Changing a nanobody at its interface with ThiS

The target is the bacterial sulfur carrier protein ThiS: MQVEINGLKQEILPNSNVLQLLQQFEIAAEGIAVEINLTVIDRQAYDATVLQDGDTVEIIRFIGGGK

The starting nanobody, numbered sequentially along its chain, is: QVQLVESGGGLVQAGGSLRLSCAASGSIGRITRMGWYRQAPGKERELVAAINHSGSTKYADSVKGRFTISRDNAKNTVYLQMNSLKPEDTAVYYCNFYIAPPGGLIPPIDSYWGKGTPVTVSS

Computed backbone of the complex, before any changes:
Amino acid sequence: MQVEINGLKQEILPNSNVLQLLQQFEIAAEGIAVEINLTVIDRQAYDATVLQDGDTVEIIRFIGGGK
Amino acid sequence: QVQLVESGGGLVQAGGSLRLSCAASGSIGRITRMGWYRQAPGKERELVAAINHSGSTKYADSVKGRFTISRDNAKNTVYLQMNSLKPEDTAVYYCNFYIAPPGGLIPPIDSYWGKGTPVTVSS
């Protein structure tokens, strides 16, 4: 199935959740935020949040530039 | 380096309108998402509106129907049209961009913030 991650189309395994997505791309869960379709996903919900075909995912470093 | 420059804030009477702009300058990678946040005194910073690279938008419930986010990709600029302003819209407004490096996907990517533009809505 196809999703967009940080603006690029990617193929992922069907029925992947956010934890599995992070593992597939070797992304550590610490120090990041995940948005799906412009909605922030709480870290506690990663394993319950199943990605859908055509989802837009942003994986961003939790440190912002302008305190 | 990337710098975000906001403009368009100021003092306006209730019921009025303002248009905020925020332009990114420098050697810019791929902008994946643009947004506006606001922070009123004594309150936490909150999302006002966001737009991603495909043009999908999200708005805080308190501004739906009154505010419109848009972008100009050629100018790396995001806009916030604020209509029917209320005193509770008084805050410092910040723009925020998610930017990936030009060479491809490097998760996680960074967000960048403007310095803020104050908006005051008088009754």

Every structure and binding outcome here comes from a model, and none has been measured.

Round 1 makes T32Y in the binder's CDR1, and its predicted effect is to reduce binding sharply relative to the starting design. The threonine rests against the target's N6 and hydrogen-bonds to its E58. With tyrosine, the binder cannot be placed reliably, so the new contacts are unknown. The ring is probably too large for this small polar site. The starting design remains the current lead.

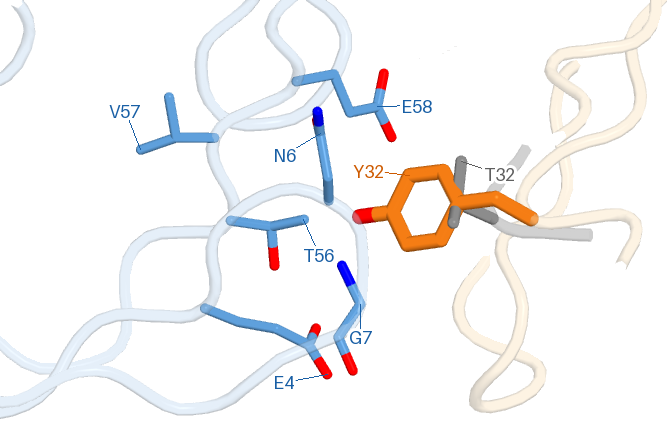
T32Y is shown near the target's N6 and E58, with the old side chain gray, the new one orange and target residues blue. Only one of the repeated predictions is pictured each time, with dashes for its possible hydrogen bonds; only those that persist from model to model count as bonds in the text.

Round 2 carries Y98G+I109A in CDR3, and the modelled complex appears less stable than the current lead. Y98 hydrogen-bonds to the target's E35 and covers its E58 and I60, whereas glycine holds no lasting contact. A109 gives up isoleucine's contact with the target's N6 and I60 but keeps the backbone hydrogen bonds to its I59 and R61. Losing the tyrosine is a plausible cause, though the changes are not separated. Neither is kept.

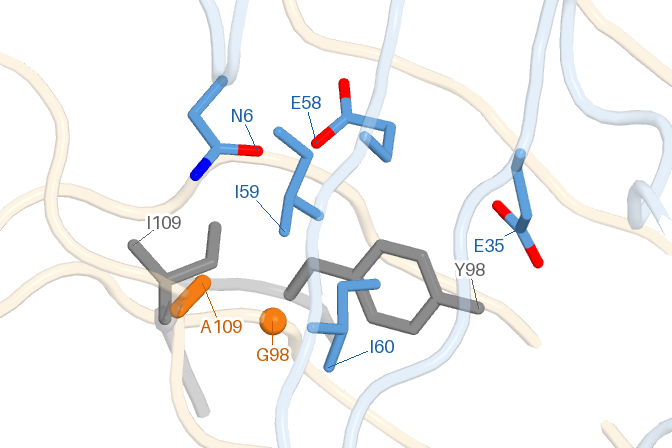
Y98G+I109A is shown with the target's N6, E35, E58, I59 and I60.

In round 3, P107T in CDR3 would seem to leave predicted affinity higher. Proline leans on the target's I27, while threonine makes a backbone hydrogen bond to its N6. Proline has no backbone NH to donate, which may explain the gain. The binder's I106 also settles against the target's L8 and P108 picks up I27, although I109 slips off the target's I60. This variant becomes the current lead.

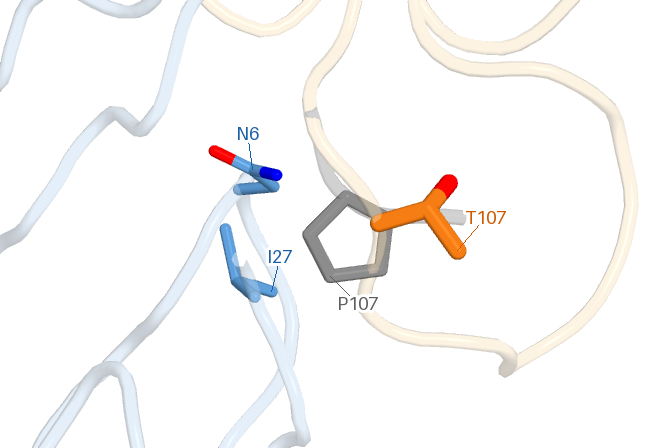
P107T is shown with the target's N6 and I27.

Round 4 tries G103E in CDR3, which does essentially nothing to predicted binding. Glycine only grazes the target's L8, and glutamate finds no steady partner, so the new charge probably sits in solvent. The current lead stays.

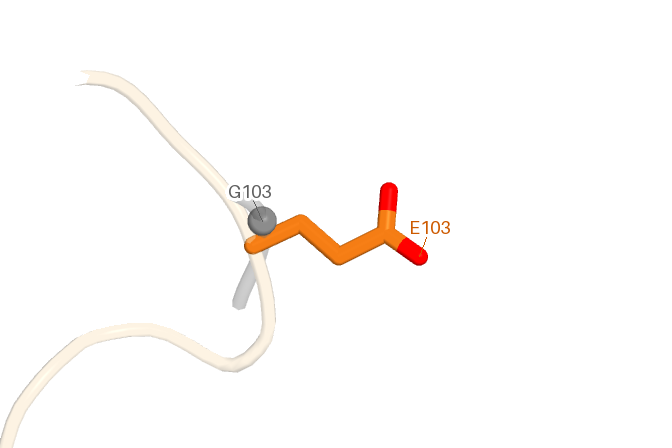
G103E is shown with no target residue near enough to draw.

Round 5 carries R30Y+P108H, and the complex is predicted to be far less stable. In CDR1, R30 hydrogen-bonds to the backbone of the target's N6 and lies along its L8. In CDR3, P108 nestles among the target's I27, I32, I59 and R61. The variant yields no trustworthy arrangement. Histidine may be too bulky and polar for that largely hydrophobic patch, but either change could be responsible, and both are dropped.

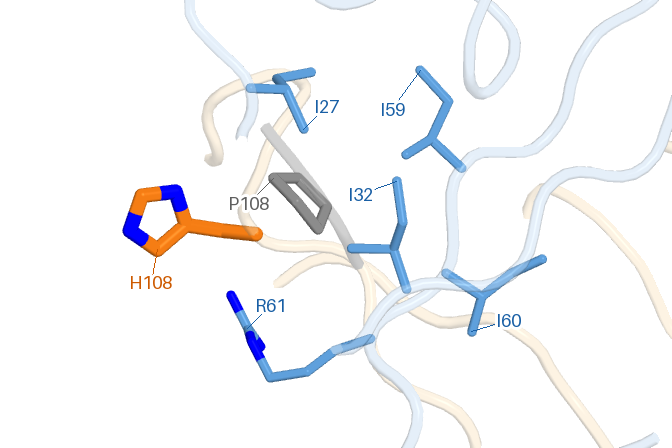
P108H, with the variant laid onto the earlier design's pose, is shown among the target's I27, I32, I59, I60 and R61.

In round 6, R33G+N52L+I109A would seem to leave predicted affinity much lower. Glycine removes the salt bridge from CDR1's R33 to the target's E35. In CDR2, leucine lies more fully against the target's L38, T56 and E58 than N52 does, and A109 again keeps its backbone bonds. The binder's K58 and P108 also lose hydrogen bonds. The missing charge pair is a likely contributor, as is burying an acidic residue under leucine. The current lead stays.

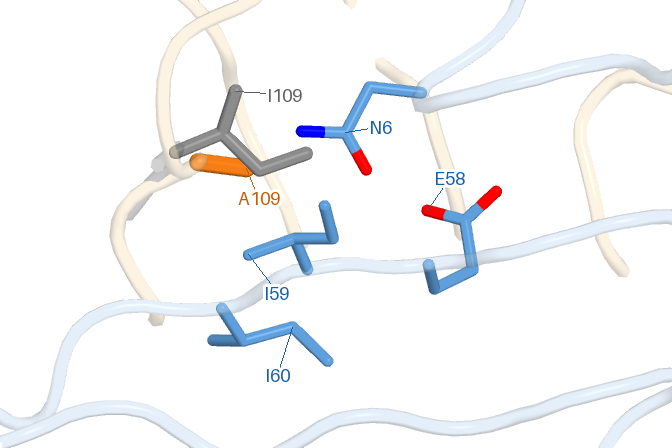
I109A is shown with the target's N6, E58, I59 and I60.

Round 7 makes T107V+I109A, and the predicted effect is to improve binding. Valine keeps the backbone bond to the target's N6, and alanine keeps those to its I59 and R61. Elsewhere, the binder's R33 reaches the target's E58, and N52 meets the target's L38 and hydrogen-bonds to its T56. A smaller residue at 109 may let the binder seat more closely, but credit belongs to the pair. Both changes enter the current lead.

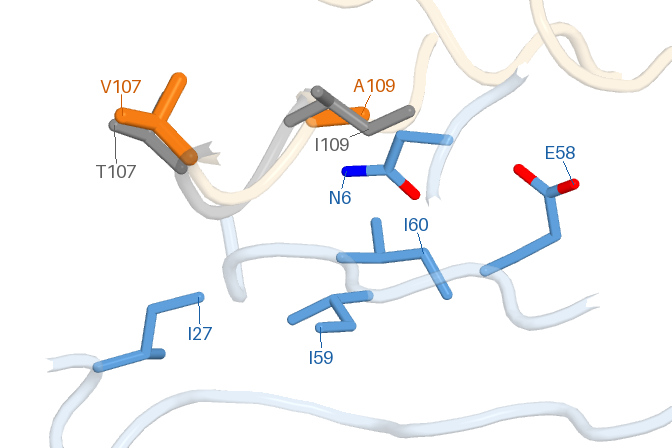
T107V+I109A is shown with the target's N6, I27, E58, I59 and I60.

Round 8 carries S56T+G104A+L105R, and the modelled complex appears more stable. In CDR2, the binder's T56 now rests on the target's L38, which serine only brushes, plausibly thanks to the added methyl group. In CDR3, A104 skims the target's L8 and Q10, and R105 touches L8 as lightly as leucine does. The threonine contact is the most visible gain, but it is not tested alone. All three changes are carried forward.

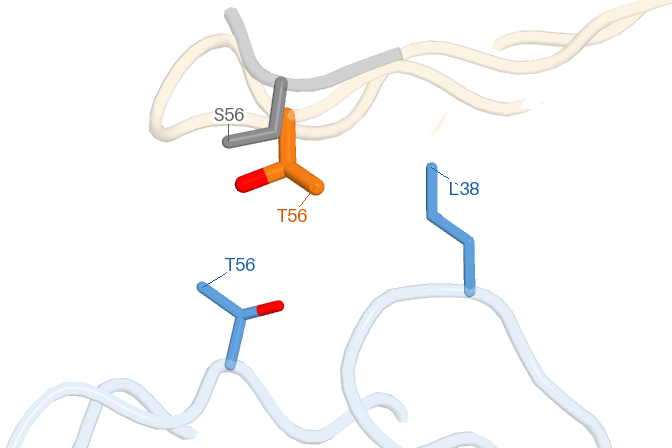
S56T is shown with the target's L38 and T56.

In round 9, R30F would seem to leave predicted affinity lower. Phenylalanine lies against the target's G7, giving up arginine's contact with L8 and its hydrogen bond to the N6 backbone. The binder's H53 and K58 also lose hydrogen bonds, while S54 gains one. Together with R30Y, this suggests that the target's loop suits a long, flexible donor better than an aromatic ring. R30 stays.

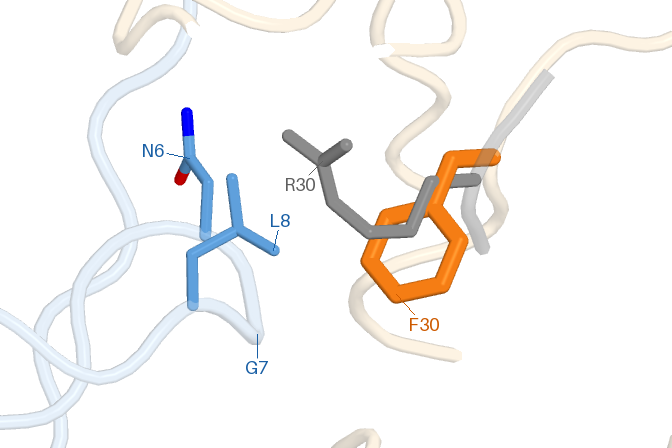
R30F is shown with the target's N6, G7 and L8.

Round 10 tries V107S, which makes essentially no difference to predicted binding. Serine forms the same backbone bond to the target's N6. Since a small polar residue does as well as a small hydrophobic one, the main chain probably supplies what matters here. The current lead keeps valine.

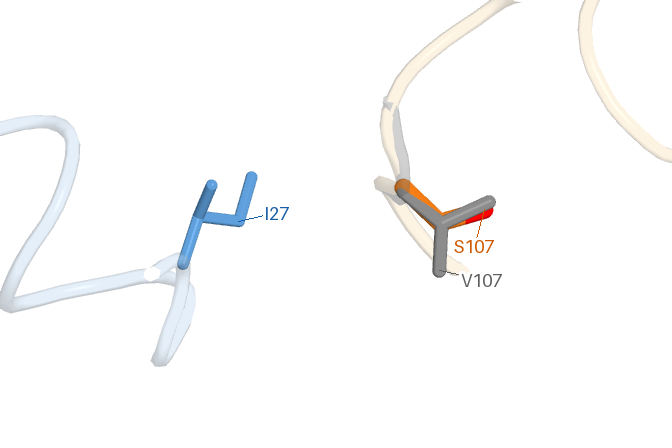
V107S is shown beside the target's I27.

Round 11 carries R33K+N52D+S111V, and the modelled complex appears less stable. K33 preserves the salt bridge to the target's E35 but trades contact with its E58 for L38. D52 still touches the target's T56 without hydrogen-bonding to it, and brings a negative charge near the acidic E58, which may be costly. In CDR3, V111 gains contact with the target's I60, while the binder's T56 leaves L38. None of the changes is kept.

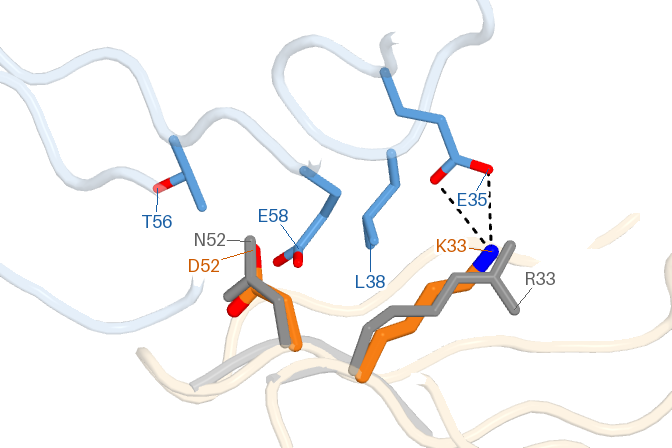
R33K+N52D is shown with the target's E35, L38, T56 and E58.

In round 12, N52P would seem to leave predicted affinity lower. Proline still meets the target's L38 but cannot donate the hydrogen bond to its T56. The binder's A50 and T56 come off L38, and the hydrogen bond from H53 to the target's E4 gives way to one from S54, suggesting that proline reshapes CDR2. Like leucine and aspartate, it lacks asparagine's side-chain donor. N52 stays.

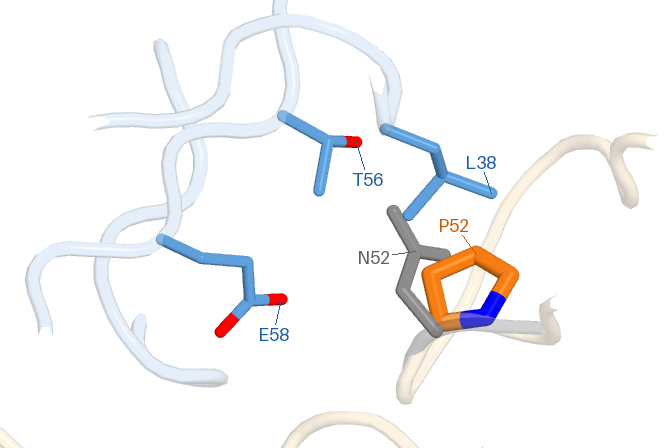
N52P is shown with the target's L38, T56 and E58.

Round 13 makes Y98K+P108S, and the predicted effect is a large drop in binding. Lysine touches only the target's I60, and despite its charge it replaces neither tyrosine's hydrogen bond to E35 nor its cover over E58. S108 stays with the target's I59 and R61 but lets go of I27, I32 and I60. Both changes strip nonpolar surface from the interface, which probably explains the size of the loss. The current lead stays.

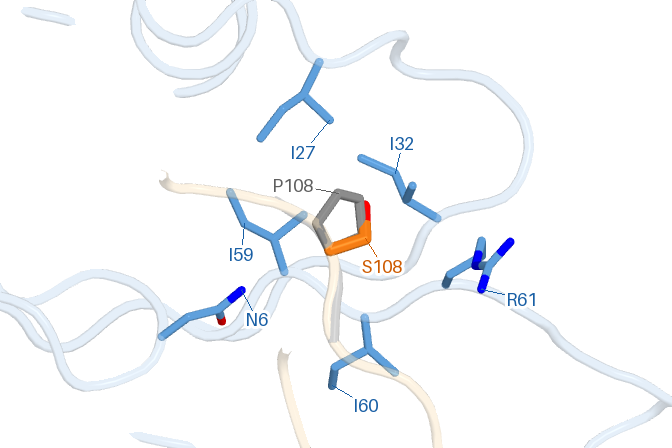
P108S is shown with the target's N6, I27, I32, I59, I60 and R61.

Round 14 carries H53R+I106A, and the modelled complex appears far less stable. In CDR2, H53 hydrogen-bonds to the target's E4 and sits against its G7, while arginine only brushes them, so an opposite charge alone does not secure a salt bridge. In CDR3, I106 fits among the target's I5, L8, Q10 and F25. Alanine loses L8 and presumably underfills this hydrophobic site. The separate costs are unknown, and both changes are dropped.

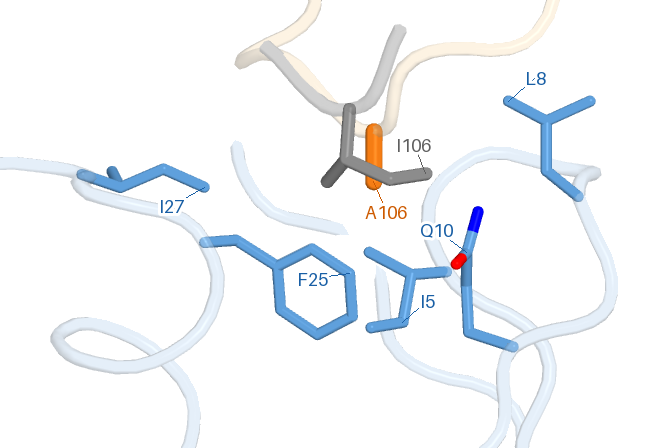
I106A is shown with the target's I5, L8, Q10, F25 and I27.

In round 15, T56P+V107I would seem to leave predicted affinity lower. The binder's P56 hardly reaches the target's L38, and N52 leaves L38 too, switching its hydrogen bond from the target's T56 to E58. I107 retains the backbone bond to the target's N6. The contacts point toward a disturbed CDR2, although a cost from the larger isoleucine cannot be excluded. The current lead stays.

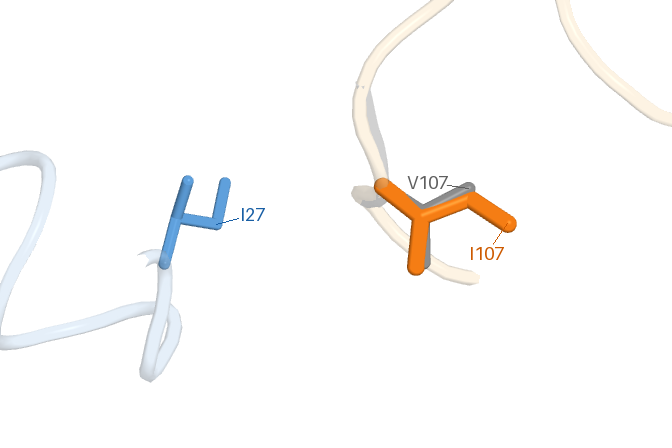
V107I is shown beside the target's I27.

Round 16 tries R105K+S111R, with essentially no effect on predicted binding. K105 loses arginine's faint contact with the target's L8, while R111 lies against its I60, where serine only grazes I63. Both positions appear peripheral, and the changes are not kept.

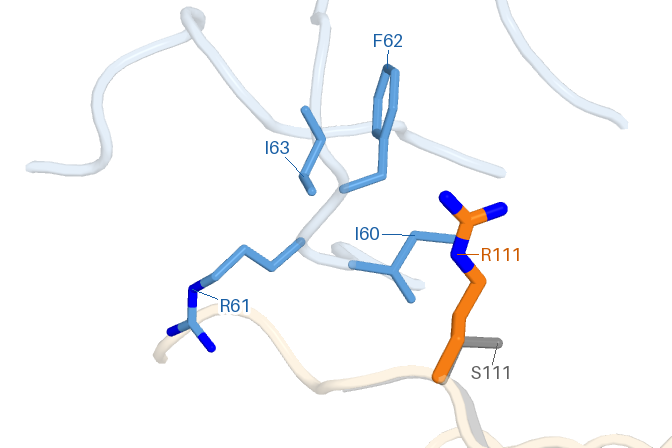
S111R is shown with the target's I60, R61, F62 and I63.

The best design is the one from round 8, which carries S56T+G104A+L105R+P107V+I109A relative to the start. It is predicted to bind far better than the starting nanobody, with a confidently modelled interface. Its sequence is: QVQLVESGGGLVQAGGSLRLSCAASGSIGRITRMGWYRQAPGKERELVAAINHSGTTKYADSVKGRFTISRDNAKNTVYLQMNSLKPEDTAVYYCNFYIAPPGARIVPADSYWGKGTPVTVSS

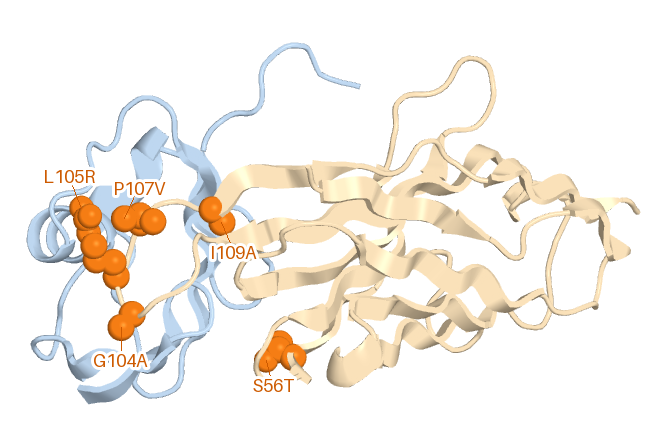
The final complex is shown with the target pale blue, the binder pale orange and the side chains that differ from the start as orange spheres.

The predictions favor a CDR3 that pairs its backbone with the target: a non-proline residue such as valine or serine at 107 facing N6, and a residue at 109, where alanine suffices, bonding to I59 and R61. Around these, they favor hydrophobic filling by I106 near the target's I5, L8 and F25, and by P108 near its I27, I32 and I59, with Y98 spanning its E35, E58 and I60. Those three preferences rest on combined changes. The binder's D110 pairs with the target's R61 but is never varied.

In CDR1 and CDR2, the predictions favor well-placed donors: R30 for the target's N6 backbone, a compact T32 for its E58, R33 for its E35, N52 for its T56 and H53 for its E4, with the binder's T56 and K58 resting on the target's L38. Binder positions 103, 105 and 111 look more forgiving. The models argue against aromatic rings at 30 or 32, proline or the loss of a donor in CDR2, and shrinking the side chains at 33, 98, 106 or 108.